Design review of a minibinder against a muconolactone isomerase domain-containing protein

The target is a muconolactone isomerase domain-containing protein from Bacteroidota, and the sequence shown may be one domain of it.

Target sequence: MNQFMVEILLPTYMSDALFAYLPQQQRVVNKLFKQGIICSYSFALNRSKIWIVFNCACKSDVADFVEQFPIAAYTDYTISELAFSEQLDYAISTMSLN

Starting binder, 83 residues: MLSPREKARLLREAVREYRRQHKPGSTRVSYEELLEFMKRYFRERGEEELLEEVEEAGEGALRMIYLLEMSREEYLELAREEQ

The predicted pose of the binder on its target:
Amino acid sequence: MNQFMVEILLPTYMSDALFAYLPQQQRVVNKLFKQGIICSYSFALNRSKIWIVFNCACKSDVADFVEQFPIAAYTDYTISELAFSEQLDYAISTMSLN
Amino acid sequence: MLSPREKARLLREAVREYRRQHKPGSTRVSYEELLEFMKRYFRERGEEELLEEVEEAGEGALRMIYLLEMSREEYLELAREEQ
Repeated sequence: MNQFMVEILLPTYMSDALFAYLPQQQRVVNKLFKQGIICSYSFALNRSKIWIVFNCACKSDVADFVEQFPIAAYTDYTISELAFSEQLDYAISTMSLN
Repeated sequence: MLSPREKARLLREAVREYRRQHKPGSTRVSYEELLEFMKRYFRERGEEELLEEVEEAGEGALRMIYLLEMSREEYLELAREEQ
């Protein structure tokens, strides 16, 4: 398995359709987290982009997931394969929080 | 059932009502409290489709919805006040 950074670019004007699909988008993201297919999901404070780290065998698998996103028709994206990604391990800490 | 236009309107209205009632003083809000507010808001209005979608999506959807509804000038003003 390899890691990929996806950068999704949101449009300057937020259409009603894009806005309306945000709950369904999050539901898909929640599923991908449970499956271990993604390990981070971040939204820029300036509201311009989303970053996602995928755990997949190849770039084409990542593209397939991104193109199936409910918001896909309203966004553009890029995929970069990561040489490494370091994160603090919060698994035990987050499991002990309510 | 609801069109994207209707869903967007209702989601925006709910966020605006939350802000009117709670008058948050920062760009960061309790998304747990916002989730409970949004669920109550849609339940009281009989909006079962949106209630179900919000319950299934959880707090994560509300983070994006809240920030996207906030105007750029409101965001910048709140960010200055936090400094």

The target's site spans a helical stretch from D16 to N30, strand residues including F43 and I50, and loop residues including M14, L45 and R47. All structures and binding outcomes here are computed rather than measured. Each variant is made from the best design so far, called the reference, and compared with it. Mutations always refer to the binder.

1. What A57H produces is much weaker predicted binding. In helix 3, A57 rests against target P23 and Q26, and its backbone hydrogen-bonds to target N30. With histidine, the binder cannot be placed reliably, suggesting that the ring is too large for this close approach. The starting design remains the reference.

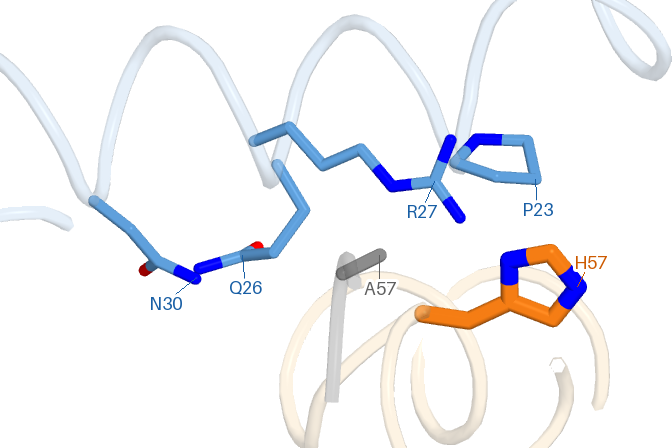
A57H beside target P23, Q26, R27 and N30, with the old side chain gray, the new one orange and target residues blue. The close-ups each come from a single predicted structure, whose polar contacts are dashed; the text goes by what most predictions agree on, which may be fewer bonds.

2. R72E with A79V is predicted to bind better than the reference. Both lie in helix 5. R72 grazes target R47, while E72 has no persistent contact; V79 reaches target L45, which alanine does not. Added hydrophobic contact and relief of charge repulsion are both plausible causes. Both mutations carry forward.

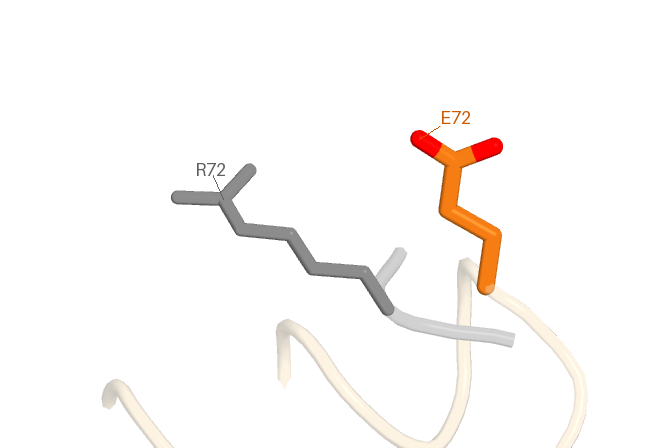
R72E, with the old binder laid onto the new pose and no target residue close enough to draw.

3. M70Q with Y75Q disfavors binding in the prediction. Loop position 70 only brushes target R47 either way. In helix 5, Q75 keeps the tyrosine's contact with target R47 but loses its hydrogen bond to the target L45 backbone. Binder E53 also loses a hydrogen bond to target Q24. These losses may explain the decline, and the pair is dropped.

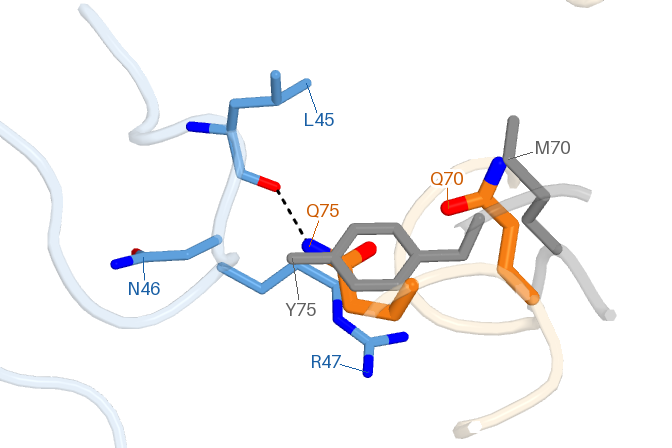
Y75Q and M70Q near target L45, N46 and R47.

4. K7P with L78N produces weaker predicted binding. Position 7 nearly loses contact with target A20, and position 78 lets go of target L45. Binder L11, E53 and E56 also lose contacts, although the A61 backbone gains a hydrogen bond to target Q26. Proline may distort helix 1, and asparagine is probably a poor partner for leucine. Neither is kept.

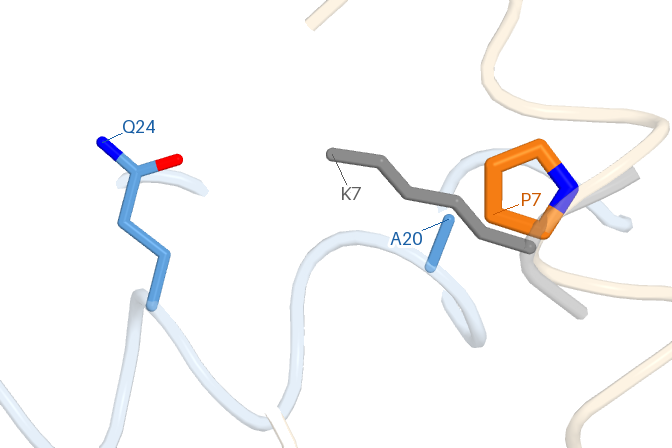
K7P beside target A20 and Q24.

5. E56Y with M64V is expected to bind far worse than the reference. Y56 still lies against target R27 but cannot form the glutamate's salt bridge. In helix 4, V64 touches target L22 and F43 but falls short of I50, which methionine reaches. Either loss could matter, and the reference stands.

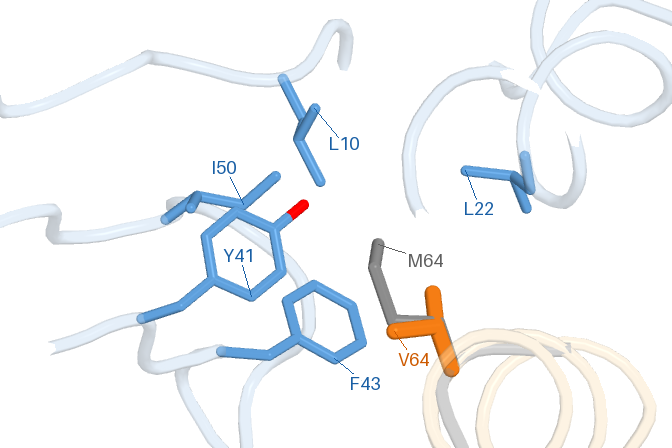
M64V among target L10, L22, Y41, F43 and I50.

6. E82L, in helix 5, favors modelled binding. Both side chains contact target L45, but leucine presumably suits that nonpolar neighbor better than a charged glutamate does. Binder Y75 also gains contact with target N46. This variant becomes the reference.

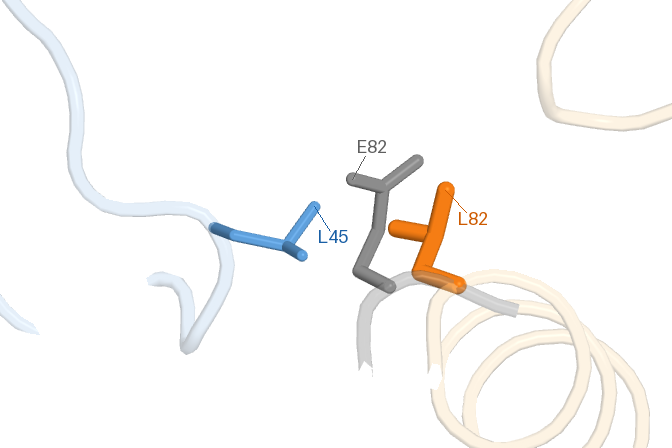
E82L beside target L45.

7. A8Y with R63Y yields much weaker computed binding. In helix 1, A8 nestles against target D16 and F19. The pose now shifts, leaving Y8 grazing target L45, while binder P4, K7 and L11 lose target A17, A20 and F19, respectively. Position 63 has no lasting contact either way, so crowding at position 8 is the likelier cause. Both mutations are discarded.

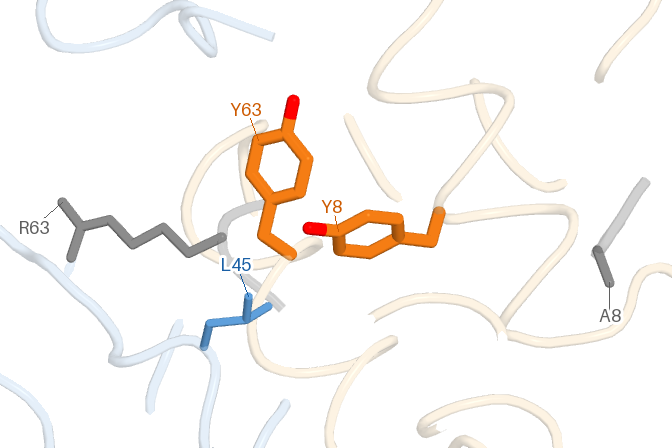
A8Y and R63Y with target L45, the old binder laid onto the new pose.

8. For L68N, predicted binding is far worse than that of the reference. From helix 4, L68 contacts target M14, F19, F43 and R47; asparagine retains only M14. Binder Y75 also loses target N46. A polar amide appears unable to replace leucine in this largely hydrophobic patch, so L68 stays.

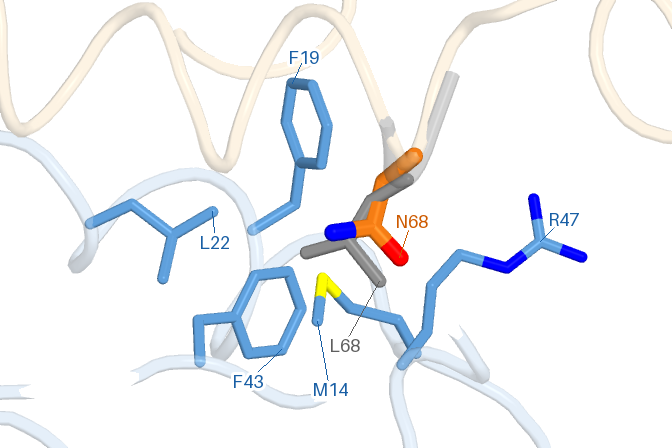
L68N among target M14, F19, L22, F43 and R47.

9. A8F strongly disfavors binding in the model. The alanine's fit against target D16 and F19 gives way to a complex with no dependable arrangement. Together with variant 7, this suggests that an aromatic ring does not fit here, with or without a hydroxyl. Alanine is retained.

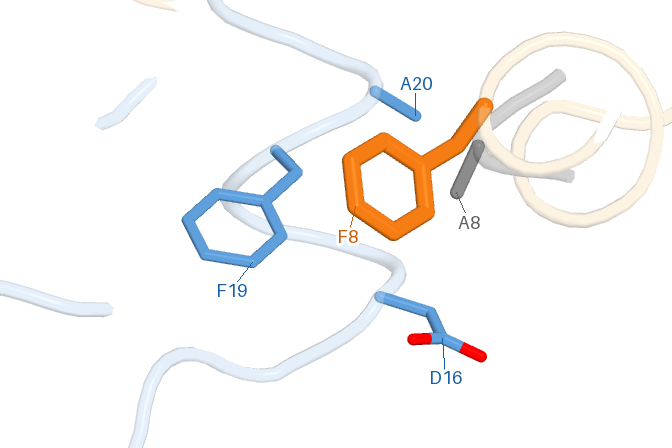
A8F beside target D16, F19 and A20.

10. What I65Q and Y75K produce together is much weaker predicted binding. I65 covers target F19, L22 and P23, while Y75 lies along target L45, N46 and R47 and hydrogen-bonds to the L45 backbone. The variant has no reliable pose. Both mutations plausibly remove well-fitted packing, but their effects cannot be separated, and neither is kept.

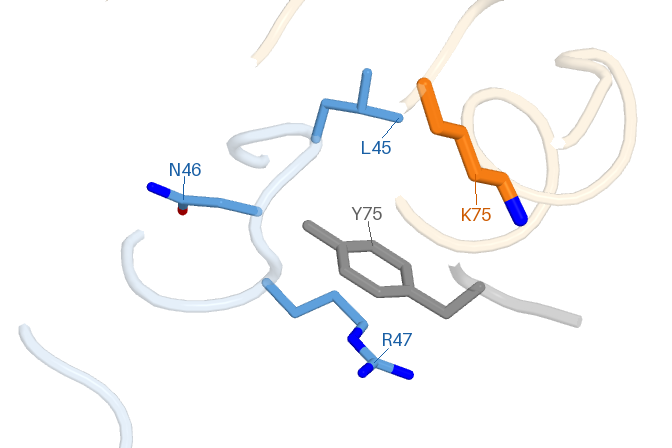
Y75K near target L45, N46 and R47, with the variant laid onto the earlier design's pose.

11. E72R is computed to bind worse than the reference. Neither side chain contacts the target steadily, though binder L67 loses its packing against target R47. This reversal isolates one mutation from variant 2 and supports a contribution from glutamate, perhaps through charge complementarity with target R47. E72 stays.

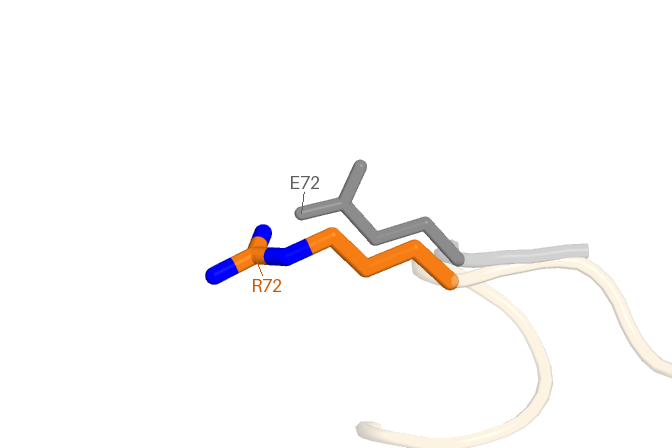
E72R, with no target residue close enough to draw.

12. A61M, in helix 4, disfavors predicted binding. Methionine keeps the alanine's packing and backbone hydrogen bond with target Q26 and adds contact with target P23, while binder Y75 loses target N46. The extra bulk may disturb the fit elsewhere, so a new contact need not be a gain. The reference is unchanged.

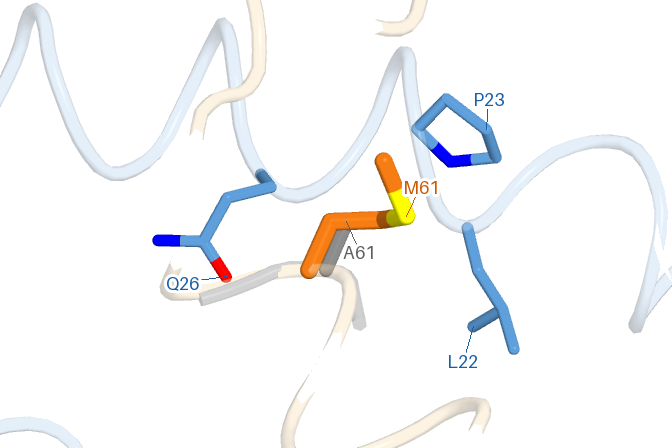
A61M beside target L22, P23 and Q26.

13. P4L with A57K gives much weaker modelled binding. In the reference, P4 touches target A17, and A57 sits against target P23 and Q26; the variant cannot be positioned with confidence. As in variant 1, crowding at position 57 is plausible, though P4L may contribute. Both are dropped.

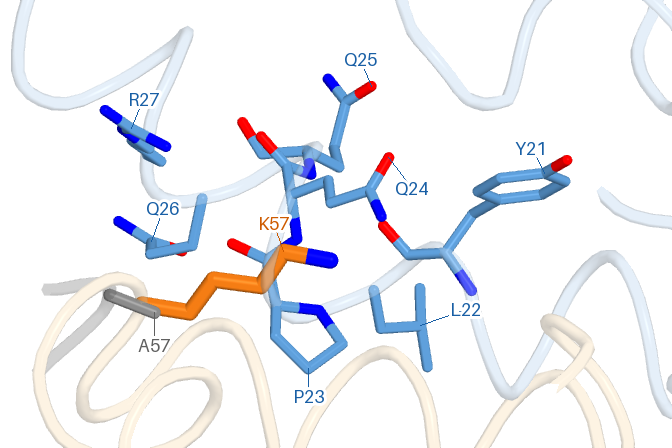
A57K beside target residues Y21 through R27, with the variant laid onto the earlier design's pose.

14. With L67E, expected binding is far worse than that of the reference. In helix 4, L67 contacts target F43, L45 and R47, and its backbone hydrogen-bonds to R47. Glutamate leaves no trustworthy pose. Burying a charge among nonpolar groups probably costs more than the nearby arginine can repay. Leucine remains.

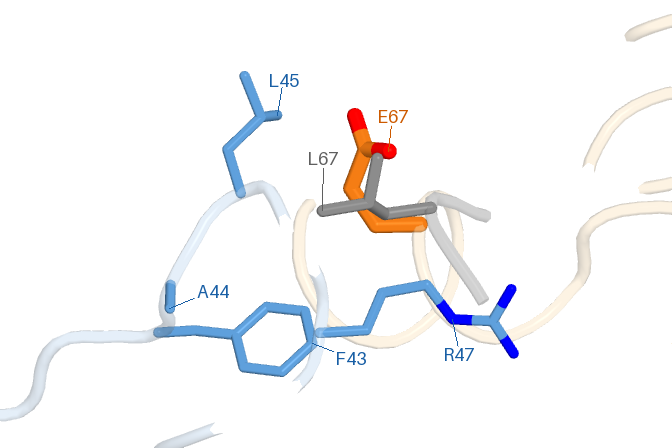
L67E near target F43, A44, L45 and R47.

15. K23G with G60P strongly disfavors computed binding. Binder loop position 23 has no stable target contact before or after. P60 meets target Q26 more fully than glycine does, and binder Y75 gains a hydrogen bond to the target N46 backbone. These contacts do not explain the result; proline may strain helix 4, or glycine may loosen the loop. Neither is adopted.

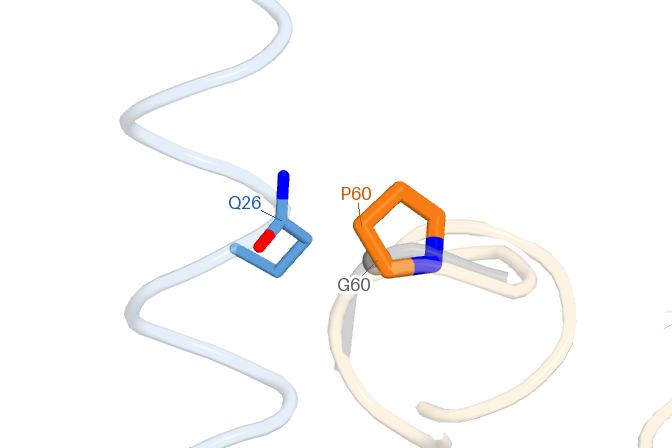
G60P beside target Q26.

16. K7I with S71T produces tighter predicted binding. Isoleucine, like lysine, rests on target A20, while loop position 71 makes no consistent contact either way. A nonpolar side chain may suit that alanine better, but the unchanged contacts leave the cause unresolved. Both mutations enter the reference.

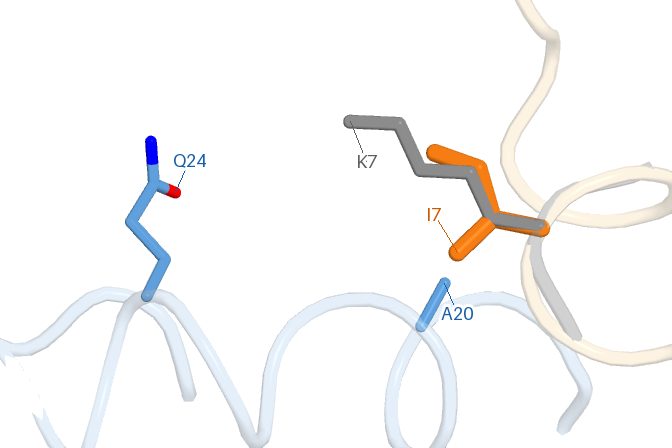
K7I beside target A20 and Q24.

17. L34M with E69S is predicted to bind worse than the reference. Position 34, in helix 2, has no sustained target contact in either form. S69 settles against target F19, which glutamate only skims. Binder L68 and Y75 gain packing with target L22 and L45, respectively, while binder Y31 and M64 lose target S96 and L22. This mixed exchange offers no clear explanation, and the pair is dropped.

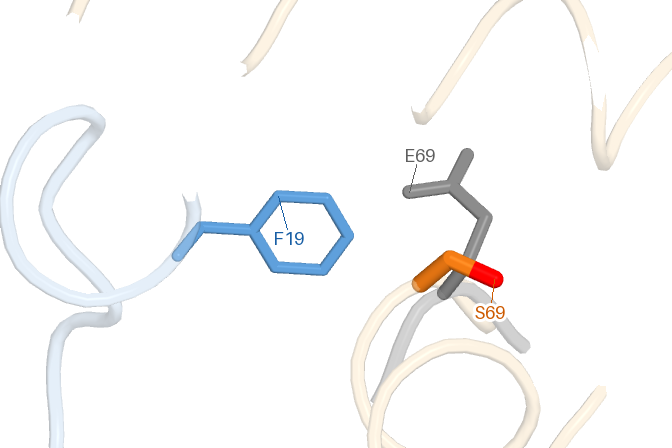
E69S beside target F19.

The best design is variant 16, which carries K7I, S71T, R72E, A79V and E82L. It is predicted to bind far better than the start, and its interface is modelled with confidence.

Final sequence: MLSPREIARLLREAVREYRRQHKPGSTRVSYEELLEFMKRYFRERGEEELLEEVEEAGEGALRMIYLLEMTEEEYLELVRELQ

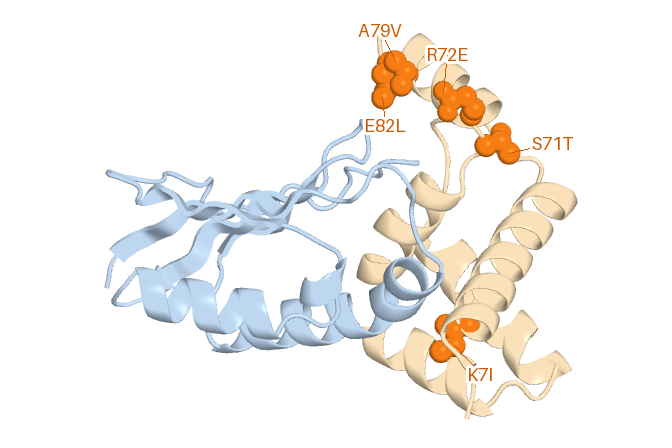
The whole final complex, with the target pale blue, the binder pale orange and side chains that differ from the start as orange spheres.

For this target, the predictions favor a hydrophobic face on helix 4, where binder M64, I65, L67 and L68 cover the patch around target F19, L22 and F43. The evidence is clearest for the two leucines, each tested alone. Where the binder approaches the target's helical stretch, they favor small side chains, with alanine at binder positions 8, 57 and 61.

Around that center, the preferred design sets binder L82 against target L45, I7 against target A20, and Y75 within hydrogen-bonding reach of the target L45 backbone. Glutamates meet the target's arginines: in the final model, binder E53 and E56 form salt bridges with R27, and binder E72 with R47. Of these outer positions, only 72 and 82 are tested singly. The predictions argue against bulk at the close-fitting alanines, polar or charged groups on the hydrophobic face, arginine at position 72 and, less certainly, new prolines in the interface helices.